Student: A glutamate sits beside an aspartate in one loop of this target, a bacterial growth inhibitor. What are we starting with?

Target: MPNTIGSKFGDVVLVPFPFTDQTVSKKRPAVVVSSDAYHRDRPDVIVAAITSRIAKTAVSVGDVLIEDWREAGLVKASLIKPVFTTVEQRLILRKLGALQPTDLVALRTAIQQVIG

Starting nanobody: QVQLVETGGGLVQAGGSLRLSCAASGRTFRDYYMAWFRQAPGTEREFVALISRKGIAVYADSVKGRFVISRDNDKNMAYLQMNSLKSEDTAIYYCGALNPGKRVFIGLPETYDYWGQGTQVTVSS

The two are predicted to dock like this:
């Protein structure tokens, strides 16, 4: 049961998100990529990882540079990485903001290109 | 549309510096992401750096800390300052323009709308 009232596609949230390293779990920003219809029927959301470590991250297939990061509630320039995970809605720590329109379009395109 | 012309390539000794310039023609330069790619003989064109419309820069790991991408929207110019050059930086360098509405994979050459003809950079020891 969602208690954060309407997690929506494009919401920027803070979650306990596992690294690709199997031994570490960290709190990090992420963007909701599951649909509103999904959220109505399920107690979880699917999120994509956000990283501010742009200088250390190789640019690869599926990376989305967030243009309006400040307006999205982030404190630094950031990338959306195609690292997806399912998180129970009750584990969302807080909403930081939401992607702005041009970044939302980029995210939808990236999901279609990466997932299909 | 947009036409791109690179300049500033040449021969330079290892450890040296070069500054590449990309002159864009077209009224909408400020609406594009600008990027530099490079291609050595026998290899595929590889991503070097990108700068967003708002000045956010992204770099390949191989050039971080040595190269700086920048842009001047008033002059329709993009630049690549290359410092501490190494022999492995030898390549033809291409300037590319990416429409943000078509962007998904900023590191893939196929996603770019316009390319320049390239400028040769040769780093000798």
């Amino acid at each position: 049961m969602p208690n954060t009232i309407g997690s929506k596609f494009g919401d920027v949230v803070l979650v306990p998100f596992p690294f690709t390293d199997q031994t570490v779990s960290k709190k990090r920003p992420a963007v909701v990529v599951s649909s509103d219809a999904y959220h109505r029927d399920r107690p979880d959301v699917i999120v994509a990882a956000i990283t501010s470590r742009i200088a250390k991250t190789a640019v690869s297939v599926g990376d989305v540079l967030i243009e309006d990061w400040r307006e999205a509630g982030l404190v630094k320039a950031s990338l959306i990485k195609p690292v997806f995970t399912t998180v129970e809605q009750r584990l969302i720590l807080r909403k930081l903001g939401a992607l702005q329109p041009t970044d939302l379009v980029a995210l939808r395109t990236a999901i279609q290109q990466v997932i299909g | 549309q947009v036409q791109l012309v690179e300049t500033g390539g040449g021969l330079v000794q290892a450890g040296g510096s070069l500054r590449l310039s990309c002159a864009a023609s077209g009224r909408t330069f400020r609406d594009y992401y600008m990027a530099w790619f490079r291609q050595a003989p026998g290899t595929e064109r590889e991503f070097v750096a990108l700068i967003s419309r708002k000045g956010i820069a992204v770099y390949a790991d191989s050039v971080k800390g040595r190269f700086v991408i920048s842009r001047d929207n008033d002059k329709n110019m993009a630049y690549l300052q290359m410092n501490s050059l190494k022999s492995e930086d030898t390549a033809i360098y291409y300037c590319g323009a990416l429409n943000p509405g078509k962007r998904v994979f900023i590191g893939l050459p196929e996603t770019y709308d316009y390319w320049g003809q390239g400028t040769q950079v040769t780093v000798s020891s």

Tutor: That acidic pair faces the nanobody's CDR2, while CDR3 reaches toward a target helix. Every structure and binding outcome here is computed, not measured. Numbering runs sequentially along each chain, without an antibody scheme.

Student: Take the binder edits Arg53→Gln and Ile56→Lys. In CDR2, Arg53 forms a salt bridge with that glutamate, target Glu67, and Ile56 rests on target Leu65 and Ala77.

Tutor: The mutant is predicted to diminish binding, so the start remains the running best. No reliable pose emerges. Lysine may suit that nonpolar patch poorly, but the edits aren't separated.

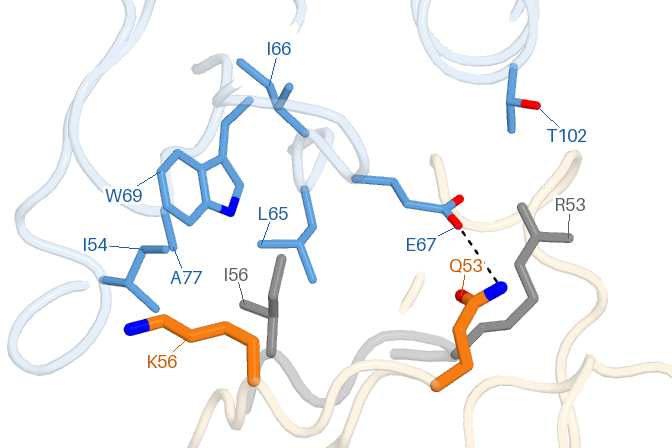
Ile56→Lys and Arg53→Gln near target Leu65, Glu67 and Ala77, with old side chains gray, new ones orange and target residues blue. Here and below, any dashes link polar atoms that lie close in one sampled model; the text goes by what most predictions agree on, which may be fewer bonds.

Student: What about Pro100→Leu and Arg103→Tyr in CDR3? Pro100 grazes target Glu67; Arg103 hydrogen-bonds to the target's Thr102 backbone and touches its Ala106.

Tutor: They are predicted to diminish binding, and the binder's placement becomes uncertain. Losing either proline's rigidity or arginine's long polar reach could be responsible.

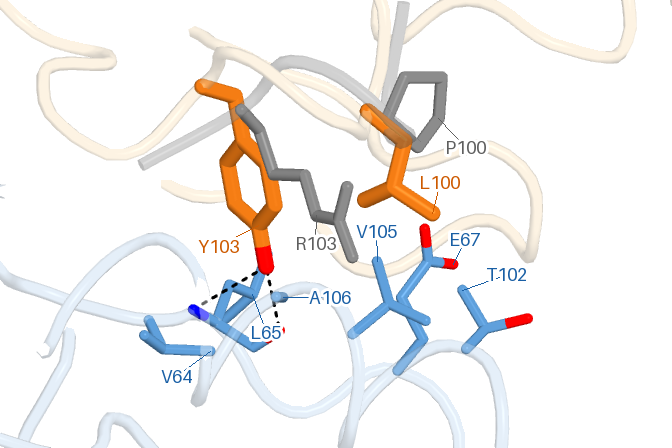
Arg103→Tyr and Pro100→Leu near target Glu67, Thr102 and Ala106.

Student: And Val104→Gly? That CDR3 valine lies against Thr109 and Ala110 of the target helix.

Tutor: This is predicted to boost binding greatly, and becomes the running best. The glycine backbone hydrogen-bonds to target Thr109, and binder Ser52 gains a hydrogen bond to target Glu67. Removing the side chain probably lets the loop settle closer.

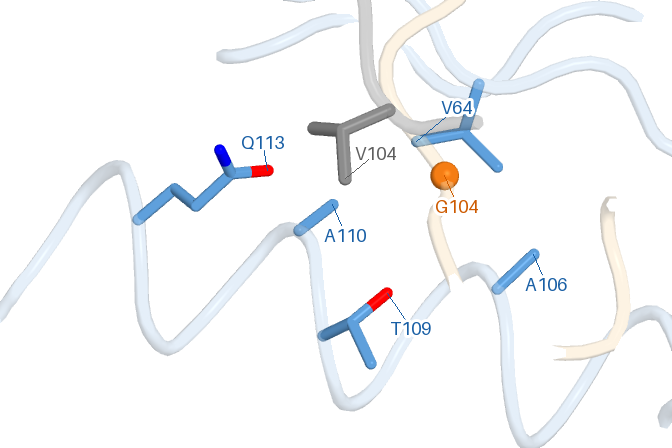
Val104→Gly beside target Thr109 and Ala110.

Student: Suppose we add Pro100→Trp and Phe105→Trp. Pro100 now touches target Thr102, while Phe105 nestles among target Gly62, Val64, Ala110, Gln113 and Val114.

Tutor: That is predicted to diminish binding sharply, leaving no dependable pose. Two large indole rings may be more than this close-fitting loop can accommodate.

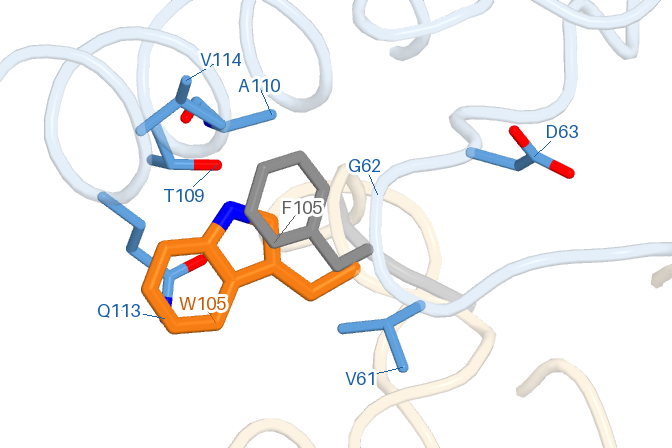
Phe105→Trp, laid onto the earlier design's pose, near target Gly62, Ala110, Gln113 and Val114.

Student: How about Arg53→Tyr, Lys54→Leu and Ile56→Asp? All three original residues touch target Glu67; Arg53 pairs with its charge, Lys54 pairs with target Asp68, and Ile56 also meets target Ala77.

Tutor: Together they are predicted to diminish binding severely, and no clear arrangement is found. Removing two positive charges and adding a negative one plausibly sets CDR2 against the acidic loop.

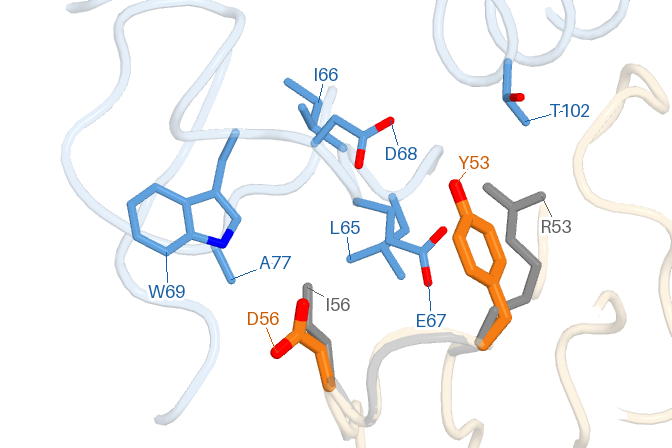
Ile56→Asp and Arg53→Tyr, laid onto the earlier design's pose, near target Glu67, Asp68 and Ala77.

Student: Consider Tyr33→Phe, Gly101→Val and Gly107→Thr. Tyr33, in CDR1, contacts target Leu65 and Glu67. In CDR3, Gly101 skims target Thr102 and Val105, and Gly107 skims target Val59, Ser60 and Val61.

Tutor: The trio is predicted to boost binding and is carried forward. Phe33 keeps the Glu67 contact, Val101 remains peripheral, and Thr107 settles against Val59 and Ser60. Binder Arg103 gains a salt bridge to target Asp103 and a hydrogen bond to the target's Leu65 backbone. Threonine may fill a gap, though no edit can claim the gain alone.

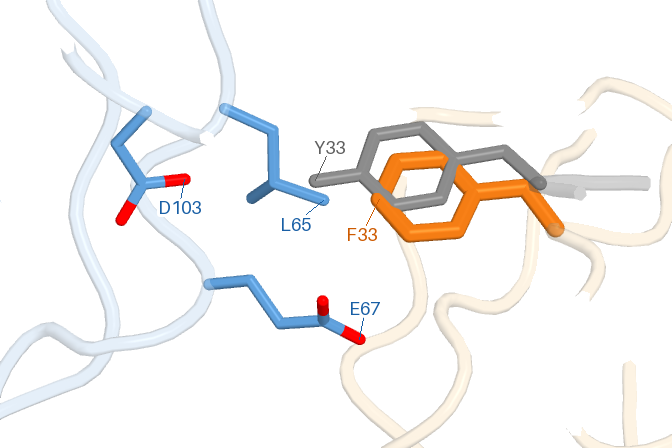
Tyr33→Phe near target Leu65, Glu67 and Asp103.

Student: What does Phe105→Tyr do? The ring currently touches target Val61, Gly62, Ala110, Gln113 and Val114.

Tutor: Predicted binding is essentially unchanged, so phenylalanine stays. Tyrosine keeps Val61 and Gln113, hydrogen-bonding to the latter, but loses the other contacts. The polar gain may offset the lost packing.

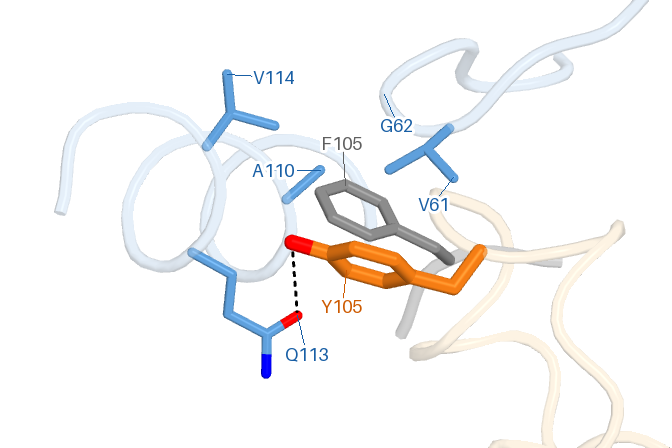
Phe105→Tyr among target Val61, Gln113 and Val114.

Student: And Lys54→Pro with Ile106→Trp? Lys54 forms salt bridges with target Asp68 and Glu71, and its backbone hydrogen-bonds to target Glu67. Ile106, in CDR3, leans on target Val59.

Tutor: This mutant is predicted to diminish binding greatly. Tryptophan adds contacts with target Asp63 and Leu79, but Pro54 loses the salt bridges and backbone bond, and binder Ser52 releases Glu67. Proline has neither a charge nor a backbone NH, which could explain the loss, although tryptophan may contribute.

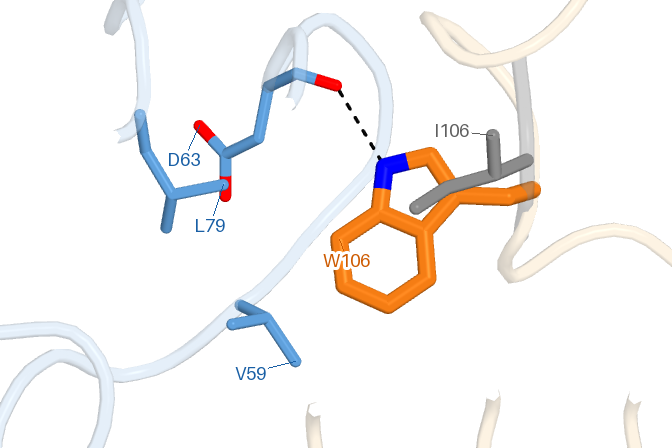
Ile106→Trp near target Val59, Asp63 and Leu79.

Student: What if we revert with Val101→Gly? The valine only brushes target Thr102 and Val105.

Tutor: Predicted binding holds about level, and the running best keeps valine. Glycine faintly contacts target Ala106 and Thr109. This suggests Val101 contributed little to the earlier three-edit gain.

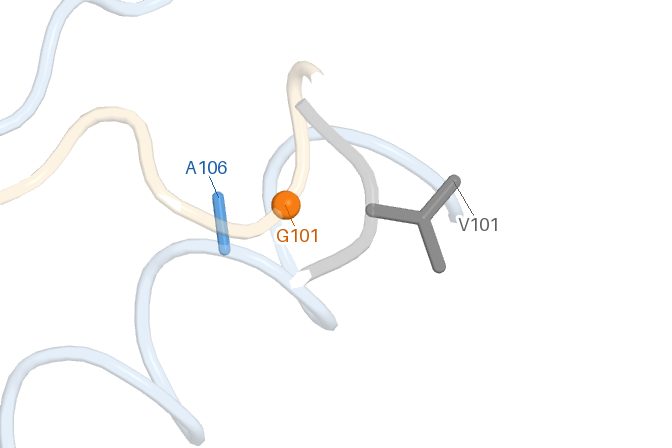
Val101→Gly near target Ala106, with the old binder laid onto the new pose.

Student: How do Ser52→His and Ile106→Tyr fare? Ser52, in CDR2, hydrogen-bonds to target Glu67, and Ile106 touches target Val59.

Tutor: They are predicted to diminish binding substantially, with no trustworthy pose. Both introduce rings, so crowding at either position is plausible.

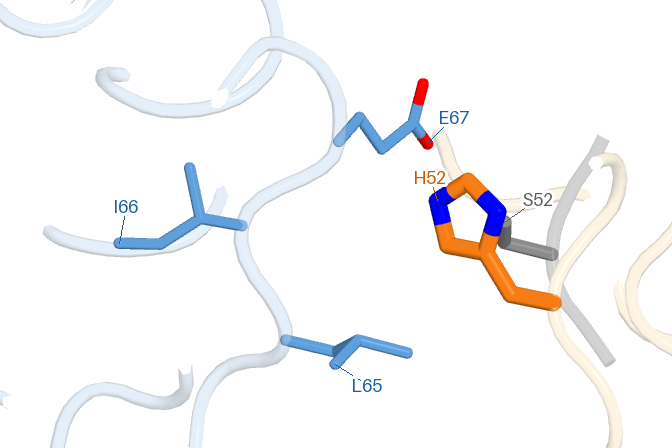
Ser52→His beside target Leu65, Ile66 and Glu67.

Student: Take Ser52→Glu, Arg53→Gln and Arg103→Lys. Ser52 and Arg53 hold target Glu67; Arg103 engages the target's Leu65 backbone, Asp103 and Ala106.

Tutor: The combination is predicted to diminish binding sharply, and the complex is left poorly defined. A glutamate facing Glu67 should repel it, though lysine's shorter reach and fewer hydrogen-bond donors could also matter.

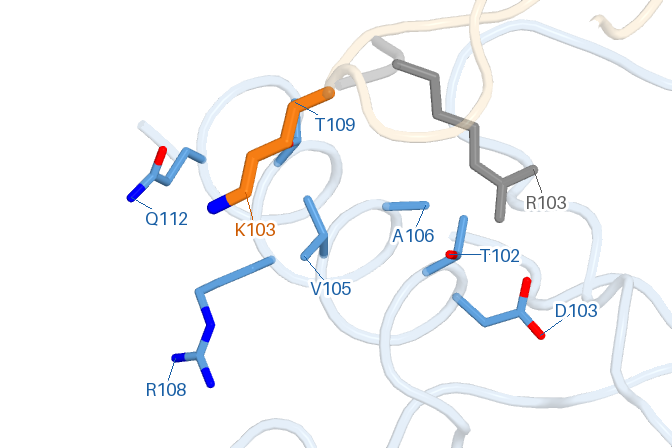
Arg103→Lys, laid onto the earlier design's pose, near target Thr102, Asp103 and Ala106.

Student: What about Arg53→Tyr, Ile56→Asp and Val58→Ile? Arg53 pairs with target Glu67, Ile56 covers target Leu65, Glu67 and Ala77, and Val58, also in CDR2, meets target Ile54 and Val59.

Tutor: These are predicted to diminish binding heavily, without a credible pose. Aspartate would bring charge onto a nonpolar patch beside an acid, making it a suspect, but it never appears alone.

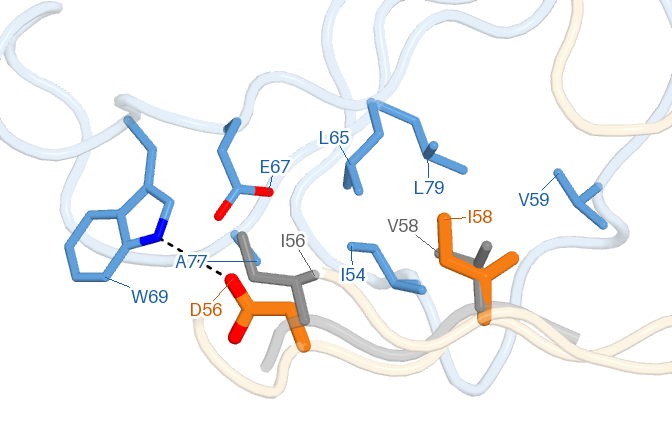
Ile56→Asp and Val58→Ile near target Ile54, Val59, Leu65 and Glu67.

Student: And Val58→Leu alone, against those same target residues, Ile54 and Val59?

Tutor: It makes little difference to predicted binding, so valine stays. Leucine keeps both contacts and reaches target Leu65 and Leu79. The patch seems to accept extra hydrophobic bulk without rewarding it.

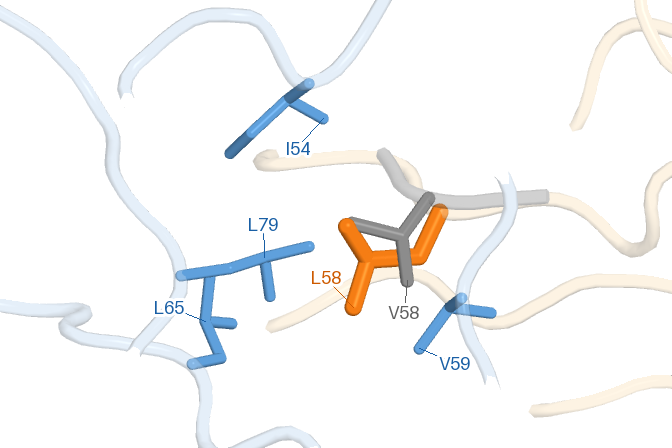
Val58→Leu among target Ile54, Val59, Leu65 and Leu79.

Student: What happens with Arg53→Val? Arginine meets target Glu67 through packing, a salt bridge and a backbone hydrogen bond.

Tutor: Predicted binding stays about the same, and arginine is retained. Valine preserves only the backbone bond. The salt bridge therefore looks dispensable, and its loss alone probably doesn't explain the earlier setbacks involving this position.

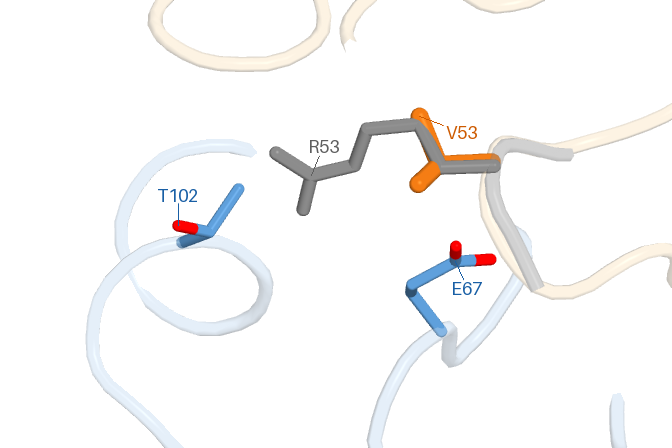
Arg53→Val near target Glu67 and Thr102.

Student: Suppose Ile56→Val accompanies Phe105→Tyr. Ile56 touches target Leu65, Glu67 and Ala77, while Phe105 lies between the target's Val61 loop and Gln113 helix.

Tutor: The pair is predicted to diminish binding greatly. Tyr105 makes the same contacts as before, while Val56 keeps Leu65 and Ala77 but loses Glu67. Since tyrosine alone was neutral, suspicion falls on the shorter side chain at 56, or on the combination. The contacts hardly explain so large a drop.

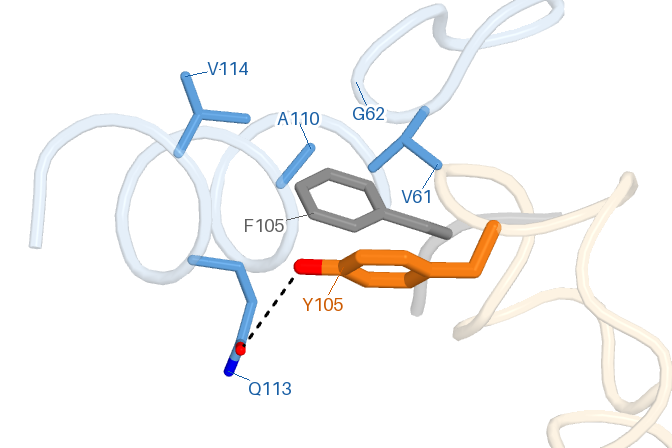
Phe105→Tyr near target Val61, Ala110 and Gln113.

Student: How about Phe33→Glu? That ring rests against target Glu67.

Tutor: It is predicted to diminish binding. The new carboxylate sits close to Glu67, and binder Ser52 loses its hydrogen bond there. Repulsion between like charges is the likely cause.

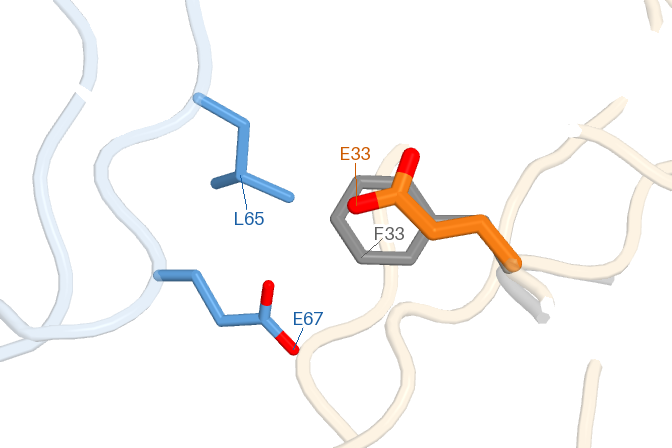
Phe33→Glu near target Leu65 and Glu67.

Student: And Ser52→Lys, replacing the hydroxyl that bonds to target Glu67?

Tutor: Despite the complementary charge, this is predicted to diminish binding severely, and no convincing pose remains. Histidine, glutamate and lysine are all larger than serine, and every mutant carrying one here fares badly. Limited room would account for all three, though only lysine is tested alone.

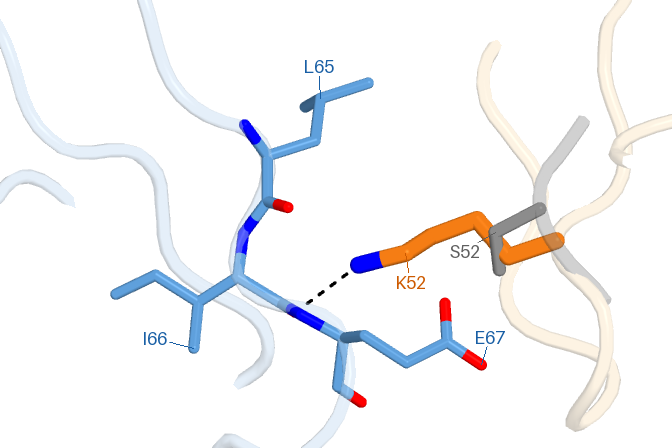
Ser52→Lys beside target Leu65, Ile66 and Glu67.

Student: What about Ile106→Met with Thr111→Gly? Ile106 touches target Val59, while Thr111, also in CDR3, has no lasting target contact.

Tutor: They are predicted to boost binding, giving a new running best. Methionine keeps Val59 and reaches target Asp63; Gly111 still makes no steady contact. A flexible side chain may fit better at 106, or glycine may ease the loop's shape. Their contributions aren't separated.

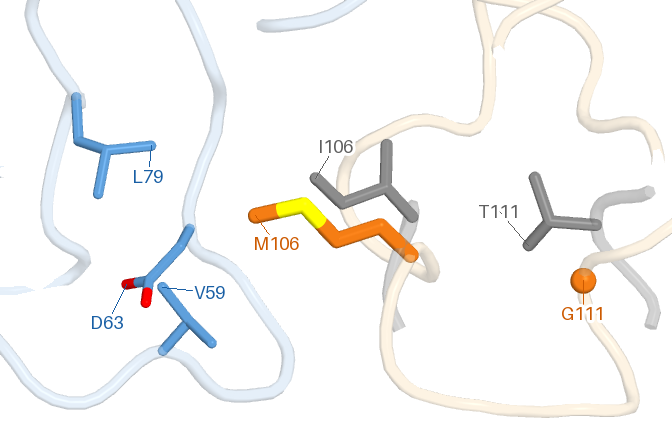
Ile106→Met and Thr111→Gly, with target Val59, Asp63 and Leu79.

Student: Which design is best overall?

Tutor: That one, carrying Tyr33→Phe, Gly101→Val, Val104→Gly, Ile106→Met, Gly107→Thr and Thr111→Gly. It is predicted to boost binding greatly over the start, with a confidently modelled interface.

Final nanobody: QVQLVETGGGLVQAGGSLRLSCAASGRTFRDYFMAWFRQAPGTEREFVALISRKGIAVYADSVKGRFVISRDNDKNMAYLQMNSLKSEDTAIYYCGALNPVKRGFMTLPEGYDYWGQGTQVTVSS

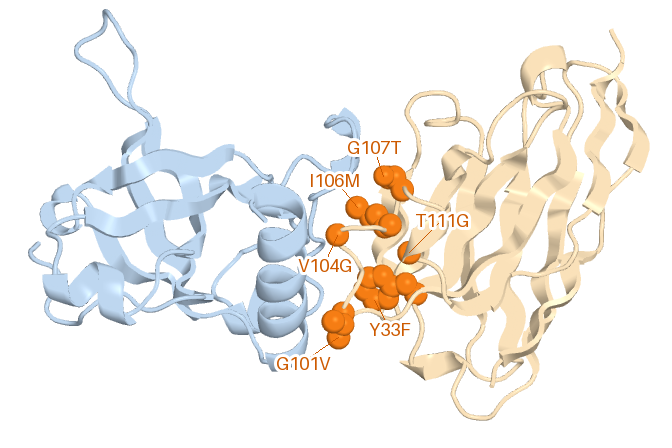
The whole final complex, with the target pale blue, the binder pale orange and side chains that differ from the start as orange spheres.

Student: So what does this target want from a binder?

Tutor: The predictions favor surrounding target Glu67 with a small hydrogen-bonding serine at binder position 52, an uncharged ring at 33, and backbone hydrogen bonds from 53 and 54. Lys54 also pairs with target Asp68, whereas the charge at 53 appears optional. The target's nonpolar surface around Val59, Leu65 and Ala77 suits isoleucine at 56 and valine or leucine at 58, supported by framework Phe47.

In CDR3, they favor glycine at 104 most clearly; its backbone ends up bonded to target Gly62. Arg103 reaches target Asp103, and position 105 accepts phenylalanine or tyrosine beside target Gln113. Met106 and Thr107 cover target Val59, though each arrived with other edits.

The predictions argue against acids near Glu67 and larger side chains at 52. Less certainly, because the edits came in groups, they discourage charging or shortening 56, proline at 54, and bulky replacements at 100 or 106.